Side-chain substitutions in a minibinder against N-(5'-phosphoribosyl)anthranilate isomerase

The target was N-(5'-phosphoribosyl)anthranilate isomerase from Gammaproteobacteria.

Target sequence: MSRLWIKICGVTRPQDAVAAVELGASAIGMVFFARSPRAMTLDAAYPILRELNGKIRVVALFVDPVAAEVRQVSGSGLFDMLQFHGDEPAAFCESFDLPYMKAIKVGQEQQENEPIAVSTRAKSELLLDKIRDYAGAEMILLDSFDKKVPGGTGKTFDWAVAAAVRRQCGVKLVLAGGLDPANVETAVAQVQPYGVDVSSGVEARHGIKDLQKMQRFVAGARGD

Starting binder sequence: MTYEELVKKYSFEEAKEILIKEYDFEILENVIGLILFVNDEDDVIIYDKDLNFEEKSKNYKGI

The predicted pose of the binder on its target:
């Protein structure tokens, strides 16, 4: 396996984009969803991305957009890839002139009366069916919900499901959802994904990255 | 208390104090110009500038 793919998402400032490049991240993401604390516009993105001059892959993230919103961004020439994080059907995602990744949510609750292994298999089979619907996606991002439960079983269960999916398909799987410098090494070891994605887990405050957290995250993800 | 109950029962200033003080929300304005209340779980509540709270957006942690 070549170097683990790492995306720093929700970038809003030039210094955070530059830091991601200098730390050796594989991609940054910018959010084109107006109701996000990390929301961006093309006018705000242009001066940030101009300074990067193709040094890093740049992903535009949408949540259930209309086609005109996507075309405005995809037609700008500033982005290398689209990310669809809502309930967008595959035909919609395929209707633009850029490669895309599709976020698929991992279920949060284990069935009360089932062993973990049985629930893992059932959920992984459902995810595999959904992944097949997005055969045109360059990557599949598995968005693990960080549910705070006694004993911390929510994250462990979600990573077990992600690991089962990874073993059973050949797509590039990107693990996301609740990753941070403290947990990313364990998540990578357990899931062995193609890549990882992080947003709030490396922030000082909403939309503002923390350089030391980003540094620790990248090092942890790659085993440095 | 849900945010739906909150917006029915309280003025903006009262709801703001409750969200910040009792539910650990912070207030910010994004690049679009929307006023947001955001907590450590990335729950988002949008303040409409016509002095109404909008419904809580679907939870998009990290977005």
């Amino acid at each position: 396996m070549s170097r683990l793919w790492i995306k720093i998402c929700g970038v809003t400032r030039p210094q955070d984009a530059v830091a991601a490049v200098e730390l050796g991240a594989s991609a940054i993401g910018m959010v084109f969803f107006a109701r996000s604390p990390r929301a961006m516009t093309l006018d705000a993105a242009y001066p940030i991305l101009r300074e990067l001059n193709g040094k890093i892959r740049v992903v535009a993230l949408f949540v259930d957009p209309v086609a005109a919103e996507v075309r405005q961004v995809s037609g700008s020439g500033l982005f290398d890839m689209l990310q669809f994080h809502g309930d967008e059907p595959a035909a919609f995602c395929e209707s633009f002139d850029l490669p895309y990744m599709k976020a698929i949510k991992v279920g949060q609750e284990q069935q009360e009366n089932e062993p973990i292994a049985v629930s893992t298999r059932a959920k992984s089979e459902l995810l595999l069916d959904k992944i097949r619907d997005y055969a045109g996606a360059e990557m599949i991002l598995l968005d693990s919900f960080d549910k705070k439960v006694p004993g911390g079983t929510g994250k462990t269960f979600d990573w077990a499901v992600a690991a089962a999916v990874r073993r059973q398909c050949g797509v590039k799987l990107v693990l996301a959802g609740g990753l941070d410098p403290a947990n990313v090494e364990t998540a990578v070891a357990q899931v062995q994904p193609y890549g990882v994605d992080v947003s709030s887990g490396v922030e000082a405050r909403h939309g503002i990255k923390d350089l030391q957290k980003m540094q620790r995250f990248v090092a942890g993800a790659r085993g440095d | 208390m849900t945010y739906e109950e909150l917006v029915k029962k309280y003025s903006f200033e009262e709801a703001k104090e409750i969200l910040i003080k009792e539910y650990d929300f912070e207030i910010l304005e994004n690049v679009i110009g929307l006023i947001l209340f955001v907590n450590d779980e990335d729950d988002v509540i949008i303040y409409d500038k016509d002095l109404n709270f909008e419904e809580k957006s679907k939870n998009y942690k990290g977005i």

All structures and binding outcomes here are predictions, with no experimental measurements behind them.

The first step combined L28->Q and D42->P in the binder's strands. L28 had rested against the target's P37, while D42 had formed a salt bridge with its R38 and a hydrogen bond with its H206. Predicted binding was much weaker, and the starting design was kept. No reliable pose emerged. Glutamine makes a nonpolar contact polar and proline can disrupt a strand, so either could have been responsible.

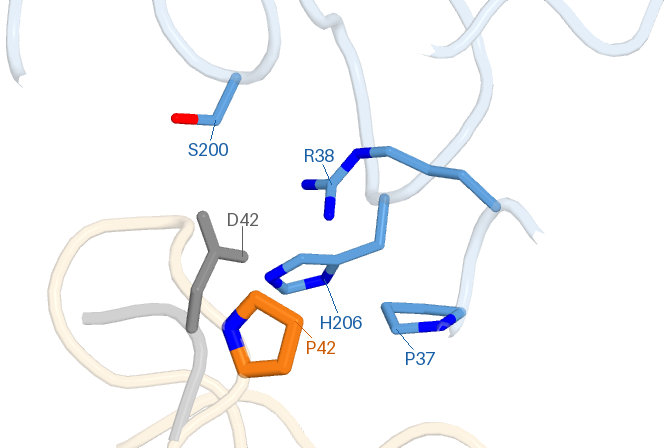
D42->P laid onto the earlier pose near target P37, R38, S200 and H206, with the old side chain gray, the new one orange and target residues blue. Each close-up shows one of several predicted models, with close polar atoms joined by dashes; the description keeps to bonds found in a majority of the models.

Next came I63->V at the binder's C-terminus, where isoleucine had touched target L61 and H85 and its backbone had hydrogen-bonded to S36 and R38. This was expected to hurt binding and was dropped. Valine preserved those contacts and added target V31, so the contacts alone did not explain the loss.

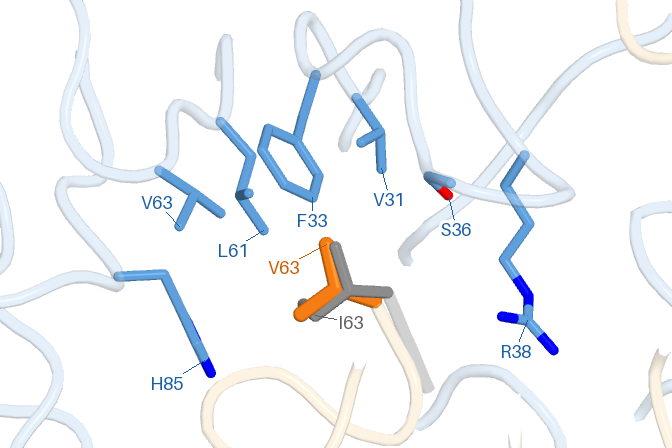
I63->V among target V31, F33, S36, R38, L61, V63 and H85.

The third step paired I46->V with E54->Y. On their respective strands, I46 had leaned on the target's R35 and E54 had formed a salt bridge with it. Predicted binding was stronger, and this became the best design so far. V46 still touched R35, whereas Y54 had no lasting target contact. The binder's V31 gained target M40, and its D42 lost both polar contacts. Neither lost salt bridge appeared essential, but the gain could not be assigned to one substitution.

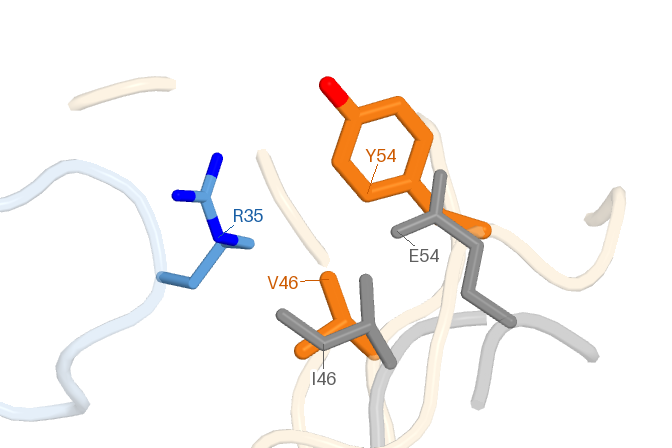
I46->V and E54->Y beside target R35.

On that new background, L28->E replaced the leucine lying against target P37. The change was predicted to impair binding and was not retained. Glutamate touched target H206 instead, while the binder's E26 lost a hydrogen bond to H206 and its E55 lost contact with R35. A carboxylate was probably a poor substitute for hydrocarbon beside the proline ring.

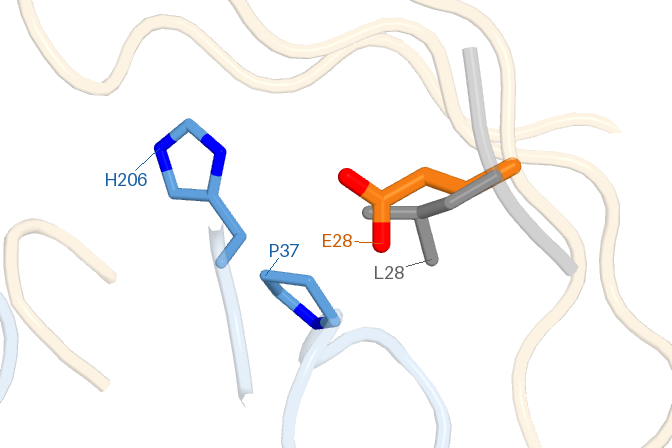
L28->E beside target P37 and H206.

N30->G removed a side chain on the binder's first strand that had hydrogen-bonded to the backbone of target A34 and S36 and touched A39. Predicted binding became far weaker, and asparagine stayed. The model found no dependable pose, plausibly because the amide had held the binder in register with this target loop.

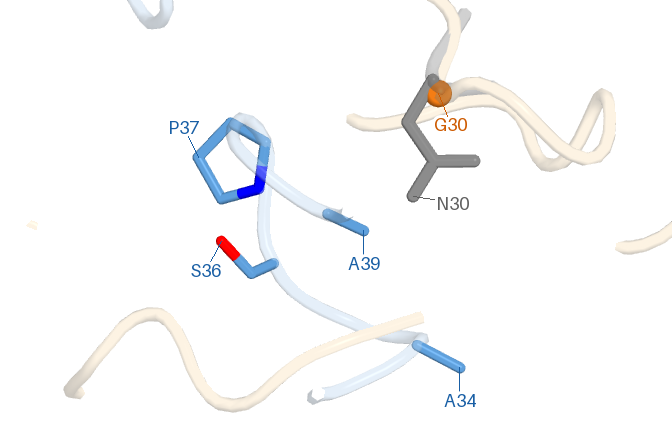
N30->G laid onto the earlier pose near target A34, S36, P37 and A39.

K56->Y altered a residue on the binder's fourth strand that had made no persistent contact with the target. It was expected to help binding and joined the best design so far. Tyrosine made no persistent contact either, but the binder's E26 now lay against target H206, its N59 hydrogen-bonded to the backbone of R35, and its G62 backbone bonded to R38. The effect was presumably indirect, perhaps because tyrosine suits a strand and steadied the approach to the terminal loop.

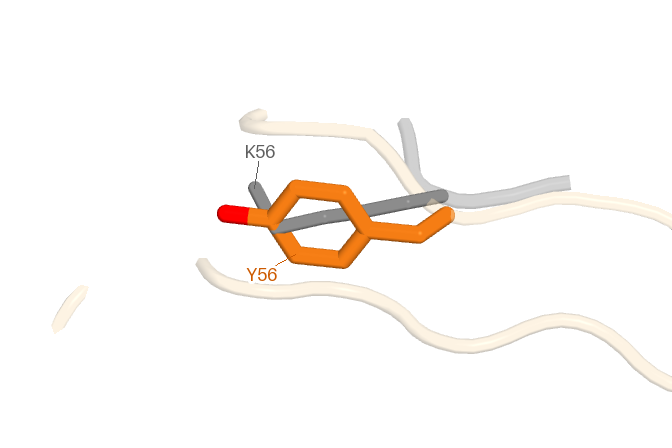
K56->Y, with no target residue close enough to be drawn.

The following step tested L28->F with V44->I. The binder's L28 had contacted target P37, and its V44 had only grazed R35. Together they were predicted to impair binding severely, and both were discarded. F28 reached P37 and H206, while I44 remained marginal. Binder E26, N30 and N59 each lost a contact, suggesting that added bulk at one or both sites had shifted the fit.

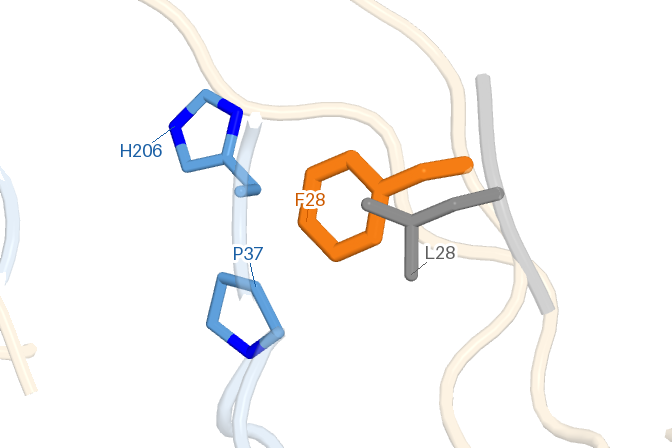
L28->F beside target P37 and H206.

V38->L lengthened a side chain on the binder's second strand that had sat against target P37 and H206. Predicted binding was much weaker, so valine remained. Leucine kept both partners, but binder V46 and N59 lost target R35, and Y60 lost H85. The compact, beta-branched valine probably seated the sheet better.

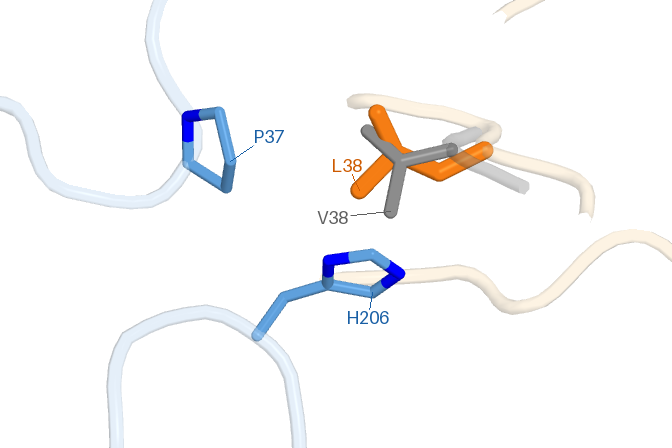
V38->L beside target P37 and H206.

V38->N was then combined with G62->A. Besides the valine's contacts with target P37 and H206, this involved the binder's terminal loop, where the G62 backbone had hydrogen-bonded to target R38 and S199. The pair was expected to hurt binding greatly and was set aside. No convincing pose remained. Lost nonpolar contact or a methyl group crowding the loop could each have accounted for this.

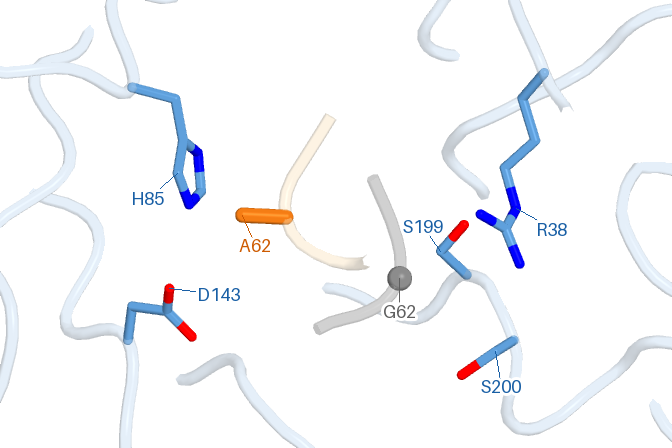
G62->A laid onto the earlier pose near target R38, H85, D143, S199 and S200.

Another step joined E26->D with V46->I. Binder E26 had lain against target H206 and hydrogen-bonded to both its side chain and backbone, while V46 had touched R35. Predicted binding weakened, and neither was kept. Aspartate scarcely reached H206, although I46 retained R35, and the binder's V38 lost target P37. The shorter acid may have lacked the necessary reach, but its effect was not isolated.

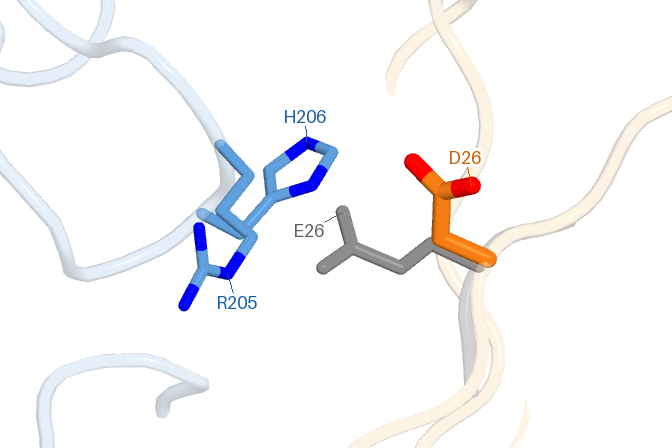
E26->D beside target R205 and H206.

N59->D changed the binder's loop amide that had hydrogen-bonded to the backbone of target R35. This was predicted to impair binding, and N59 was retained. Aspartate lost the bond and merely brushed target K105, while the neighboring binder Y60 exchanged H85 and K105 for F33. A likely reason was that aspartate, unlike asparagine, cannot donate a side-chain hydrogen bond to a backbone carbonyl.

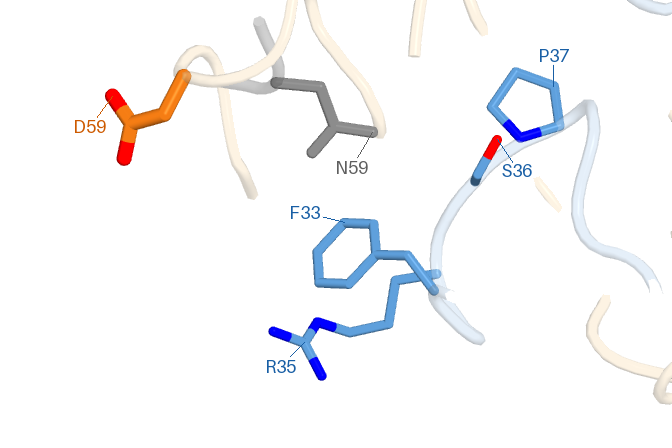
N59->D near target F33, R35, S36 and P37.

E26->W and N39->G came next. In the binder, E26 had hydrogen-bonded to target H206, which N39 had only skimmed. Predicted binding was far weaker, and the pair was abandoned. Tryptophan lay against target R205 and H206 without those bonds, and glycine made no steady contact. Binder N59 and Y60 also lost partners. Missing hydrogen bonds or a more flexible strand may have been the cause.

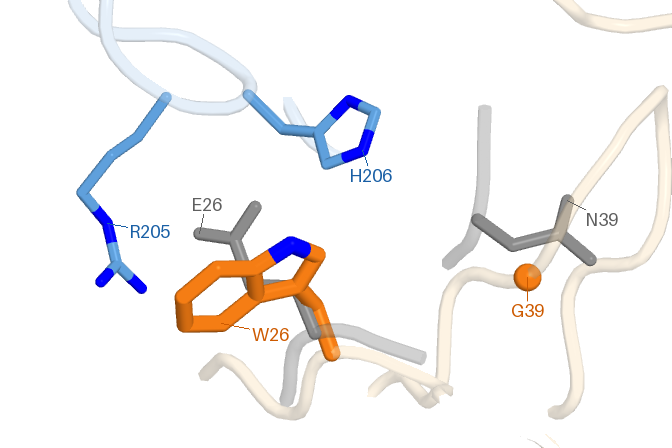
E26->W and N39->G beside target R205 and H206.

N39->H changed that same lightly engaged binder residue beside target H206 on its own. It was expected to hurt binding substantially and was not adopted. Histidine had no stable target contact, and binder V31, V38 and N59 lost M40, P37 and R35, respectively. Asparagine may have supported the binder's local shape, since its slight direct contact hardly explained so large an effect.

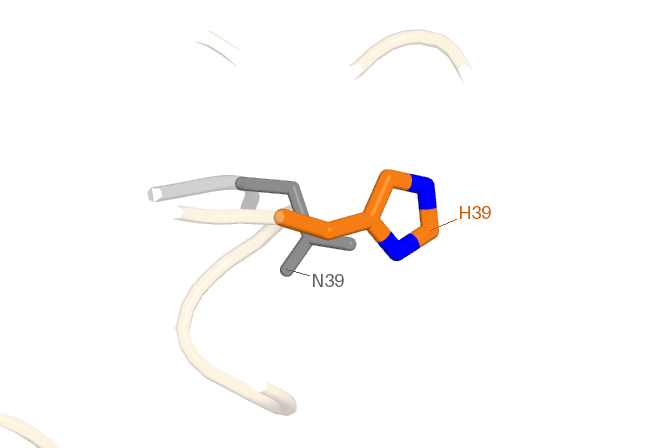
N39->H, with no target residue close enough to be drawn.

I63->R placed a long, charged side chain where the binder's isoleucine had nestled against target L61 and H85. Predicted binding fell sharply, and isoleucine stayed. No trustworthy pose was obtained. Considered alongside valine, this suggested a largely nonpolar site sensitive to side-chain size as well as charge.

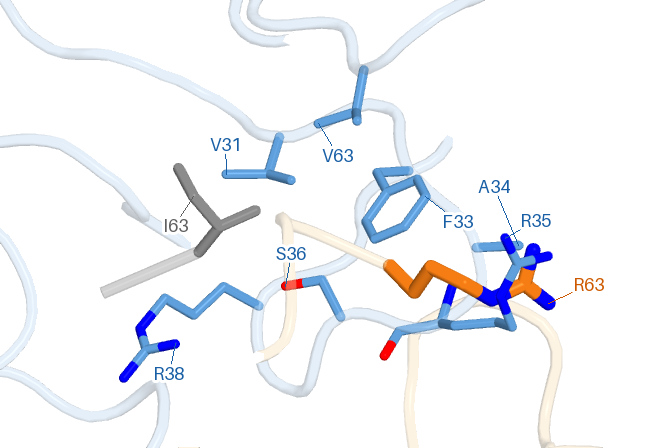
I63->R laid onto the earlier pose near target V31, F33, A34, R35, S36, R38 and V63.

N30->S was tested with E55->K. Binder N30 had bonded to the backbone of target A34 and S36, while E55 had lain along R35 and formed a salt bridge with it. The combination was predicted to impair binding greatly and was dropped. The binder took a different pose, with S30 disengaged and K55 paired with target D64 and D87. Serine's shorter reach, repulsion between lysine and R35, or both may have undone the earlier arrangement.

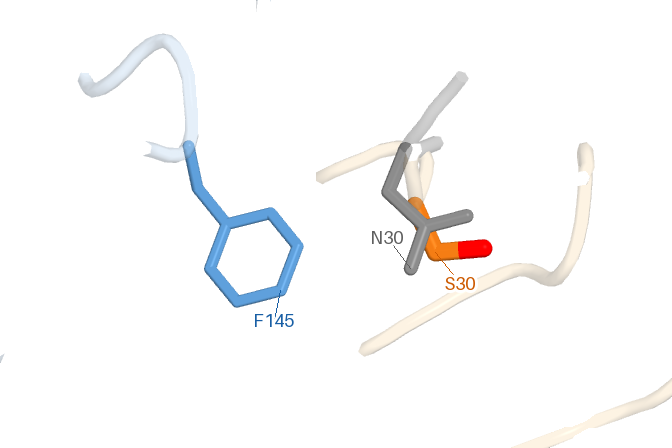
N30->S near target F145, with the old binder laid onto the new pose.

L34->W enlarged a residue on the binder's second strand that had touched target A34. Predicted binding was much weaker, and leucine was kept. Tryptophan settled against target R35, which binder V46 and N59 no longer contacted. The large ring probably displaced these better-fitting partners.

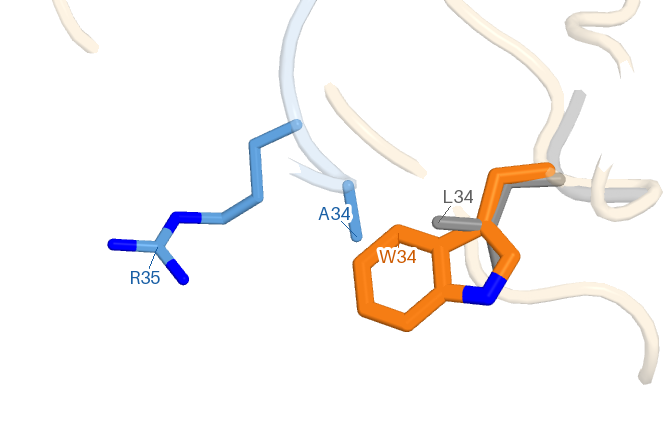
L34->W beside target A34 and R35.

The best design overall carried I46->V, E54->Y and K56->Y. Its predicted binding was much stronger than that of the starting design, and its interface was modelled with confidence.

Final binder sequence: MTYEELVKKYSFEEAKEILIKEYDFEILENVIGLILFVNDEDDVIVYDKDLNFYEYSKNYKGI

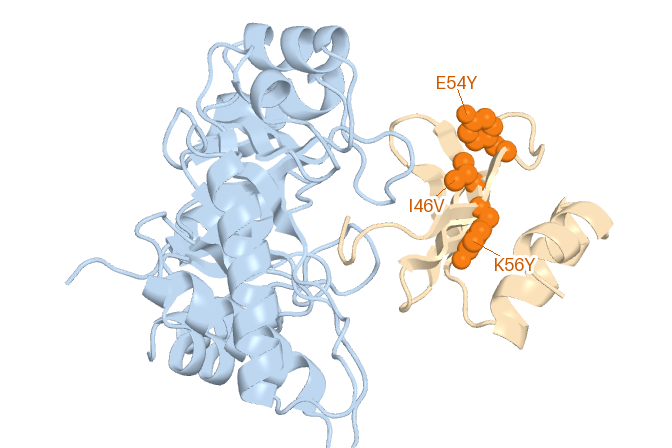
The final complex, with the target pale blue, the binder pale orange and side chains that differ from the start shown as orange spheres.

The predictions favor a binder that grips the target loop around A34 to M40 with well-fitted nonpolar side chains and backbone-directed hydrogen bonds. In the binder, that means L28 and V38 against target P37, L34 against A34, and asparagines at 30 and 59 to bond with the loop's backbone. Binder V46 and E55 meet target R35, and E26 reaches H206, although these were tested only in paired substitutions. At the binder's terminus, Y60 lies against target V63, H85 and K105, G62 offers its backbone to R38 and S199, and isoleucine at 63 suits the site at L61 and H85. Y56 and N39 are also favored despite little or no direct contact. The predictions argue against extra bulk at binder positions 34 and 38, charge at 28, 59 or 63, and shortening the side chain at 30 or 63.